User: The target is a putative pre-16S rRNA nuclease from Gammaproteobacteria: MSQTVLGFDFGTRRIGVAVGQTQTATAQGIATLRYNQCKIPWEQIDELIQTWQPDMLVVGIAEPADGKETDFLKKTLAFSHQLTTRYGLPIRTVDERLTTQQADALIQDNTPAGKSITPRRKSLRDQLAAELILKTYLNDFRSN

The starting design is a 63-residue minibinder: SNRKYREAKRLYRRVLRLKNPIARKALKEMFRKIERARKAGDKRKAADLTQTFIKSAEKVLAQ

Where does it sit on the target?

Expert: Its second and third helices lie across target strand residues T4, Q21, T26, Q28 and I30, nearby loops, and helix residues T51 and W52. All structures and binding outcomes here come from a model's predictions, with nothing measured. The starting design is the current lead until another outranks it.

User: In helix 3, binder R44 sits near the like-charged target R142, and binder S56 rests against target W52. Is R44M+S56T an improvement or a regression?

Expert: A predicted regression. The model finds no reliable placement for this design. Removing a charge repulsion sounds helpful, but with two changes together, neither can be blamed alone.

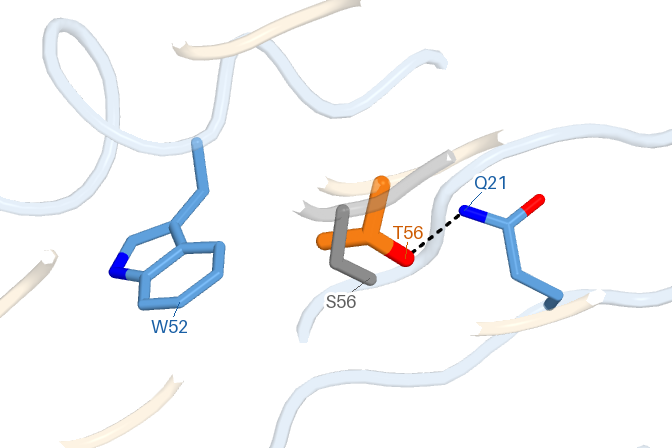
S56T near target Q21 and W52, with the old side chain gray, the new one orange and target residues blue. Throughout, dashed lines are the polar contacts of just the one model drawn; the discussion ignores those that don't recur across predictions.

User: Binder V60, in helix 3, lies against target T51 and W52. Does V60I give better predicted affinity?

Expert: No, poorer predicted affinity, and the pose is uncertain. Isoleucine adds only one carbon, so space here may be tight.

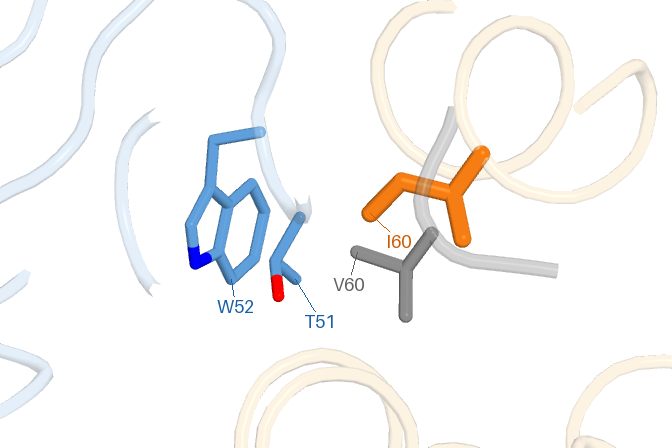
V60I beside target T51 and W52.

User: Binder E29, in helix 2, contacts target Q28. Suppose someone swaps in E29R. Is that an upgrade?

Expert: No, a computed downgrade, with no dependable pose. The reversed charge or longer side chain may be unwelcome here.

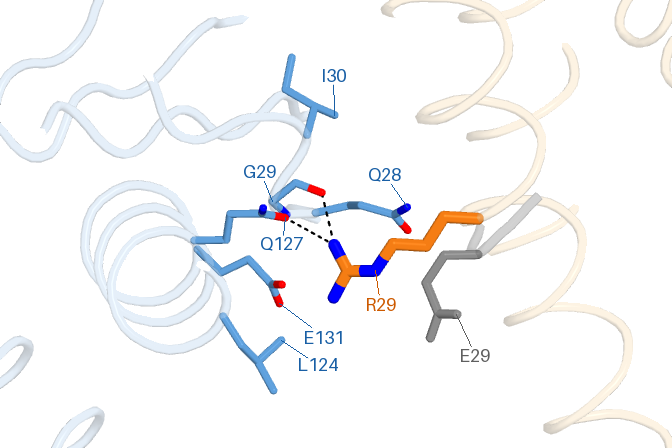
E29R with target Q28, I30, Q127 and E131.

User: Binder K59, in helix 3, touches and hydrogen-bonds to target T4, bonds to the target Q53 backbone and forms a salt bridge with target D55. Is K59Y an improvement or a regression?

Expert: A regression in the model, which cannot settle on a placement. Tyrosine lacks lysine's charged, flexible tip, so it probably cannot serve the same polar partners.

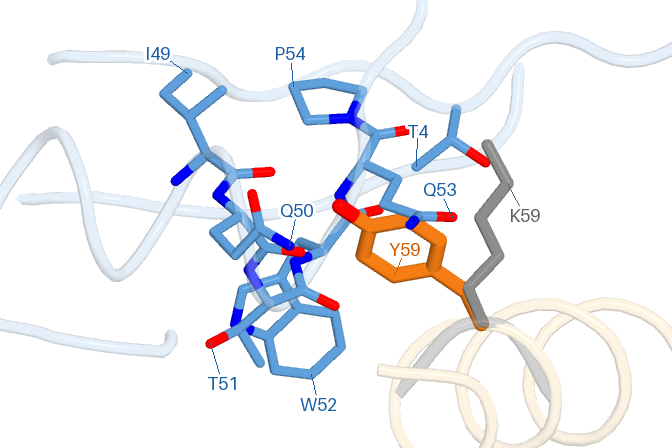
K59Y laid onto the earlier design's pose, near target T4, W52 and Q53.

User: Back at binder E29, against target Q28, does E29N give better predicted affinity?

Expert: No, predicted affinity falls, and the pose is unclear. Both replacements remove a negative charge, which hints that the acid matters, though its contact with neutral target Q28 does not explain why.

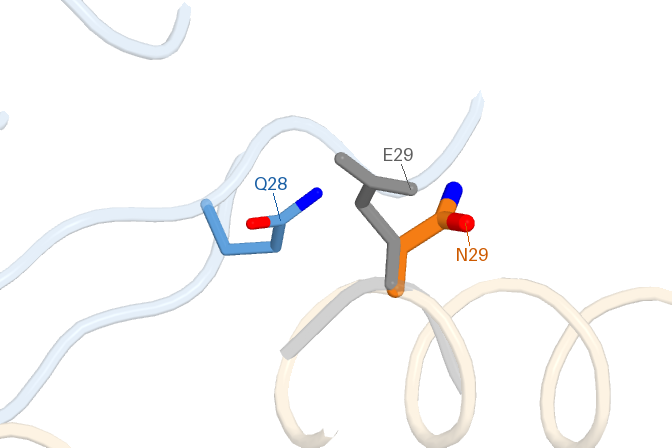
E29N beside target Q28.

User: Binder A23, in helix 2, only grazes target T51 and W52. Would A23W be an upgrade?

Expert: No, a predicted downgrade, without a trustworthy pose. A light contact need not mean spare room, and tryptophan may be too bulky for the gap.

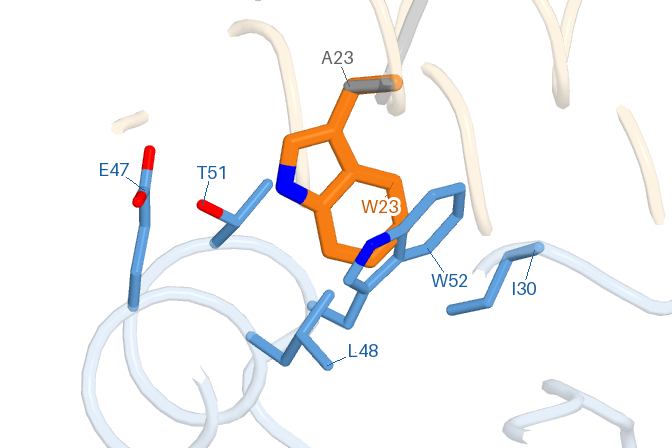
A23W superimposed on the earlier design's pose, near target L48, T51 and W52.

User: Binder K25, in helix 2, is near the positive target R120, and binder K55, in helix 3, leans on target Q21. Is K25R+K55Q an improvement or a regression?

Expert: A predicted improvement, and it becomes the current lead. Binder R25 hydrogen-bonds to the target I30 backbone, while binder Q55 stays against target Q21. Binder S56 gains a hydrogen bond to that same glutamine, and binder Q63 loses its packing against target T51. The added bonds may help, but neither change can take sole credit.

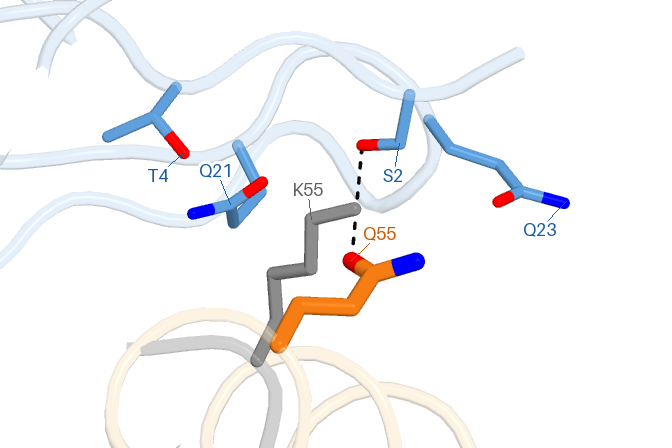
K55Q with target S2, T4, Q21 and Q23.

User: On this new lead, does A23F, at the alanine skimming target T51 and W52, give better predicted affinity?

Expert: No, far poorer predicted affinity, with no convincing placement. Two aromatic replacements now suggest that this position needs to stay small.

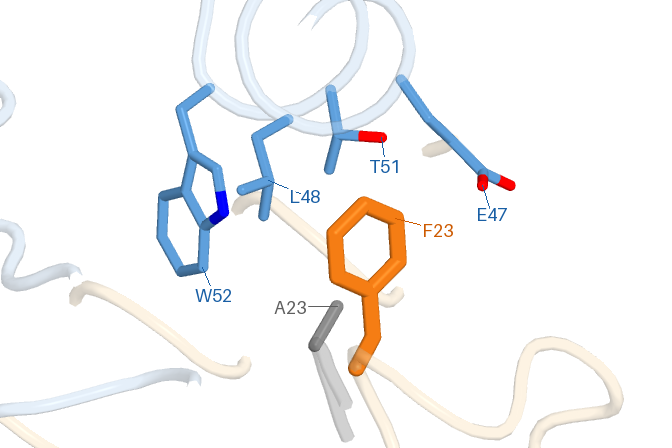
A23F with target E47, L48, T51 and W52.

User: Binder Q55 rests on target Q21. Suppose Q55L goes in. Is that an upgrade?

Expert: Yes, a large predicted upgrade, making this the current lead. Binder L55 still meets target Q21, and binder K59 gains packing against target Q53. Leucine plausibly covers the glutamine's carbon stem better, since even a polar residue offers some nonpolar surface.

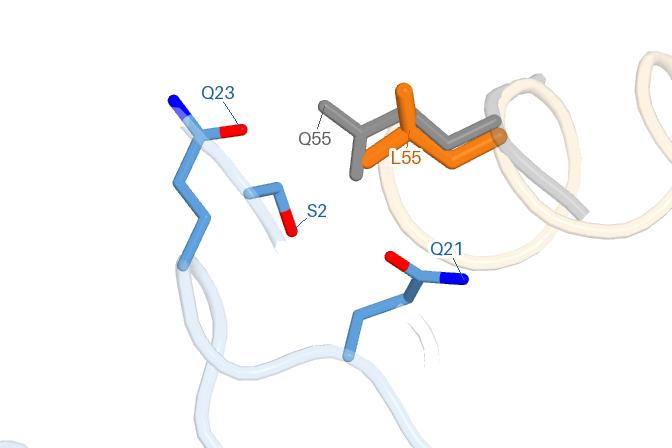
Q55L with target S2, Q21 and Q23.

User: Binder V60 still touches target T51 and W52. In this background, is V60I an improvement or a regression?

Expert: A large computed regression. Binder I60 keeps target W52 but loses target T51, and binder K59 loses packing against target T4. Binder A26 and K33 gain contacts with target Q28, and binder Q63 bonds to the target T51 backbone. The extra bulk may shift the binder into a poorer fit despite those gains.

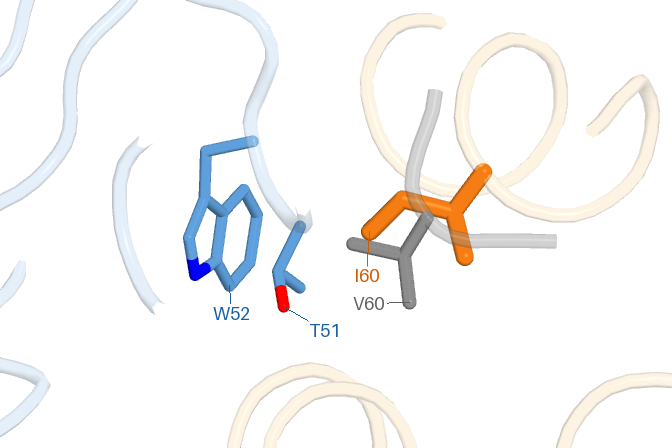
V60I next to target T51 and W52.

User: Binder L55 lies against target Q21. Does L55I give better predicted affinity?

Expert: No, about equal predicted affinity, so leucine stays. Isoleucine keeps that contact, suggesting either hydrophobic shape serves. Binder D48 gains a salt bridge with target R142, but binder R25 nears the like-charged target R120, and the recently gained contacts of binder S56 and K59 disappear.

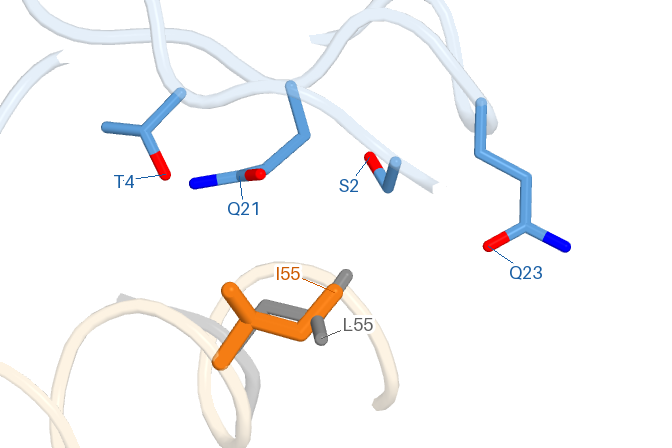
L55I with target S2, T4, Q21 and Q23.

User: In helix 2, binder A26 sits against target I30 and W52, and binder M30 against target Q28 and W52. Would A26H+M30H be an upgrade?

Expert: No, a steep predicted downgrade, with no reliable pose. Two polar rings probably suit this close, largely hydrophobic patch poorly, though their effects cannot be separated.

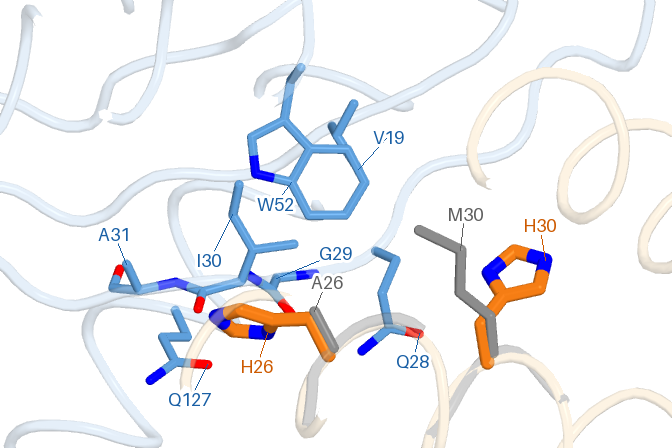
A26H+M30H laid onto the earlier design's pose, near target V19, Q28, I30 and W52.

User: In the current lead, binder R25 only brushes target I30 and Q127. Is R25L an improvement or a regression?

Expert: A large predicted regression. Leucine makes no consistent target contact. Arginine's reach and hydrogen bonding may matter, but its faint contacts do not explain so large a drop.

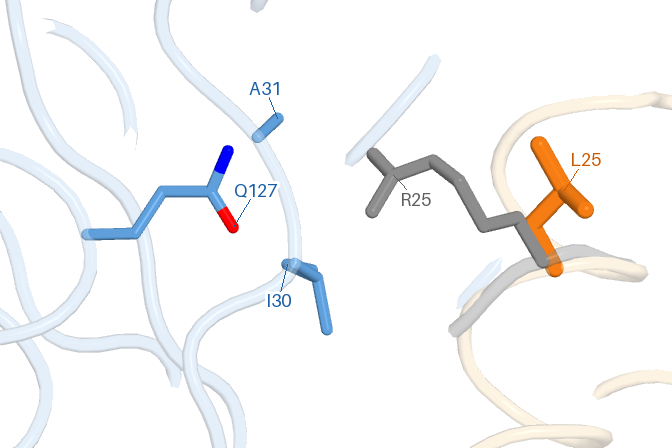
R25L with target I30, A31 and Q127.

User: The binder's terminal Q63 lightly touches target Q50, T51 and Q53. Does Q63T give better predicted affinity?

Expert: No, modelled affinity is about equal, and the lead stands. Threonine settles against target T51 and Q53, but contacts from a presumably mobile chain end may be worth little.

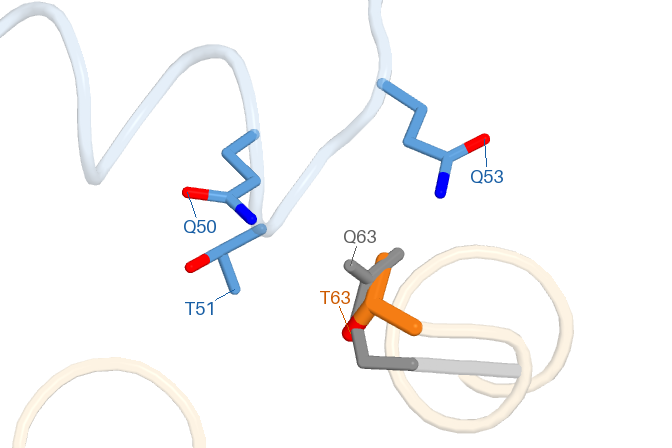
Q63T with target Q50, T51 and Q53.

User: Binder T52, in helix 3, presses against target Q21 and T26 and hydrogen-bonds to target T24 and T26. Suppose someone swaps in T52G. Is that an upgrade?

Expert: Yes, a predicted upgrade, and it becomes the current lead. Glycine hardly contacts those residues. Binder D48 gains a salt bridge with target R142, while binder Q51 loses its bond to target Q23 and binder K59 its packing against target T4. Removing the side chain may let the helix seat more comfortably, though the contacts alone do not explain the gain.

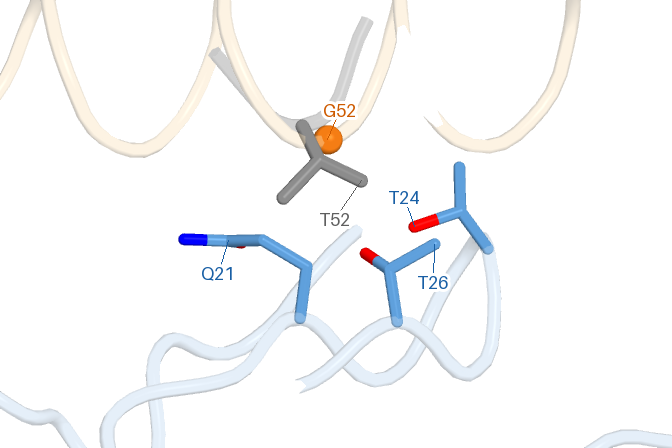
T52G with target Q21, T24 and T26.

User: Binder I22, in helix 2, just reaches target I30 and L48. Is I22L an improvement or a regression?

Expert: Neither; it is predicted to perform on par and is not kept. Leucine has no stable target contact, so this position seems peripheral.

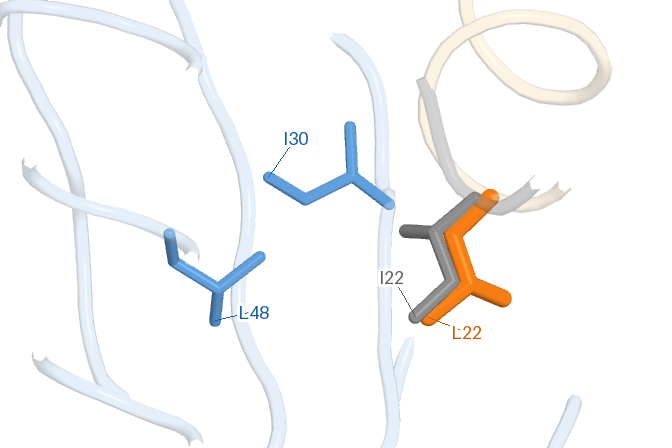
I22L near target I30 and L48.

User: Does V60L, at the valine against target T51 and W52, give better predicted affinity?

Expert: No, poorer computed affinity. Leucine retains only target W52. Binder K59 gains hydrogen bonds to target T4 and the target W52 backbone, while binder E29 leaves target Q28. Both larger replacements give up target T51, so valine's size appears to fit better.

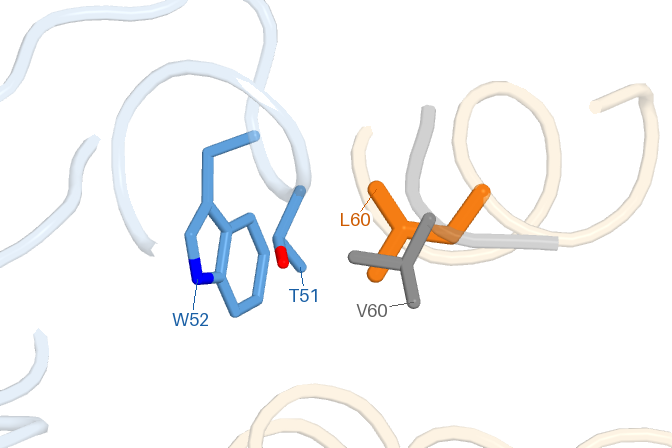
V60L beside target T51 and W52.

User: Binder L27, in helix 2, contacts target W52. Binder D48, in helix 3, touches target T24 and pairs with target R142. Would L27Y+D48G be an upgrade?

Expert: No, a large predicted downgrade. Tyrosine still meets target W52, but glycine loses the salt bridge and only skims target T24 and T26. Binder E29 and S56 lose contacts, while binder L55 and Q63 gain some. The missing charge pair, a more flexible helix or the bulkier ring could each be responsible.

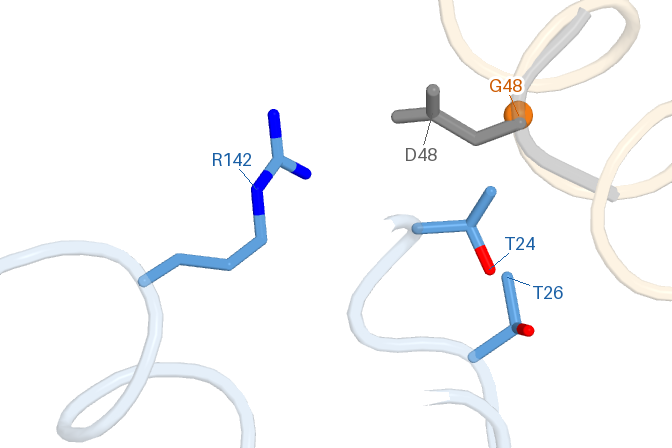
D48G with target T24, T26 and R142.

User: Returning to binder I22, at the fringe of target I30 and L48, is I22E an improvement or a regression?

Expert: Neither; the prediction is on par, so isoleucine stays. Glutamate grazes target A31, and binder N20 loses a hydrogen bond to target T51. Tolerance of a charge suggests that the position is largely exposed.

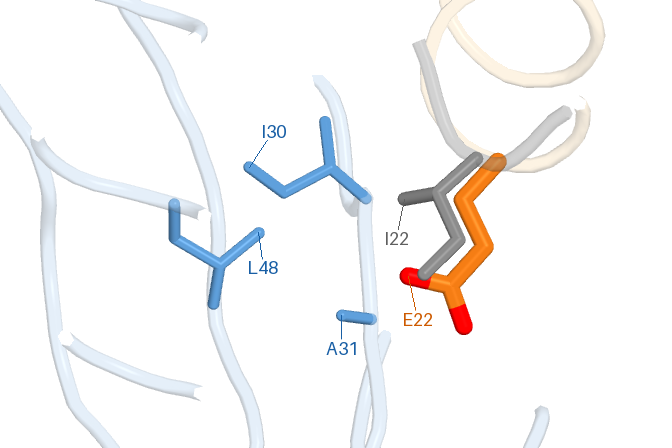
I22E near target I30, A31 and L48.

User: Which design ranks highest overall?

Expert: K25R+T52G+K55L, which has a confidently modelled interface and is predicted to bind far better than the start: SNRKYREAKRLYRRVLRLKNPIARRALKEMFRKIERARKAGDKRKAADLTQGFILSAEKVLAQ

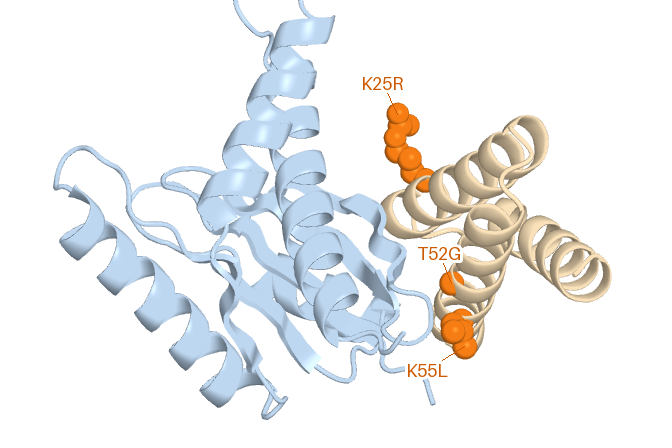
The whole final complex, with the target pale blue, the binder pale orange and side chains that differ from the start as orange spheres.

User: What does this target want from a binder?

Expert: The predictions favor a hydrophobic cluster around target W52, supplied by binder A26, L27, M30 and V60. Around it, binder K33, D48 and K59 form salt bridges with target E131, R142 and D55, respectively. Target Q21 is best met by leucine or isoleucine at binder position 55, and in the top design it also takes a hydrogen bond from binder S56.

Elsewhere on the binder, the predictions favor glycine over threonine at 52, arginine over leucine at 25, and keeping glutamate at 29 and lysine at 59. Positions 22 and 63 tolerate the changes tried. The changes to avoid are aromatic rings at 23, side chains larger than valine at 60, and the pairs A26H+M30H, L27Y+D48G and R44M+S56T.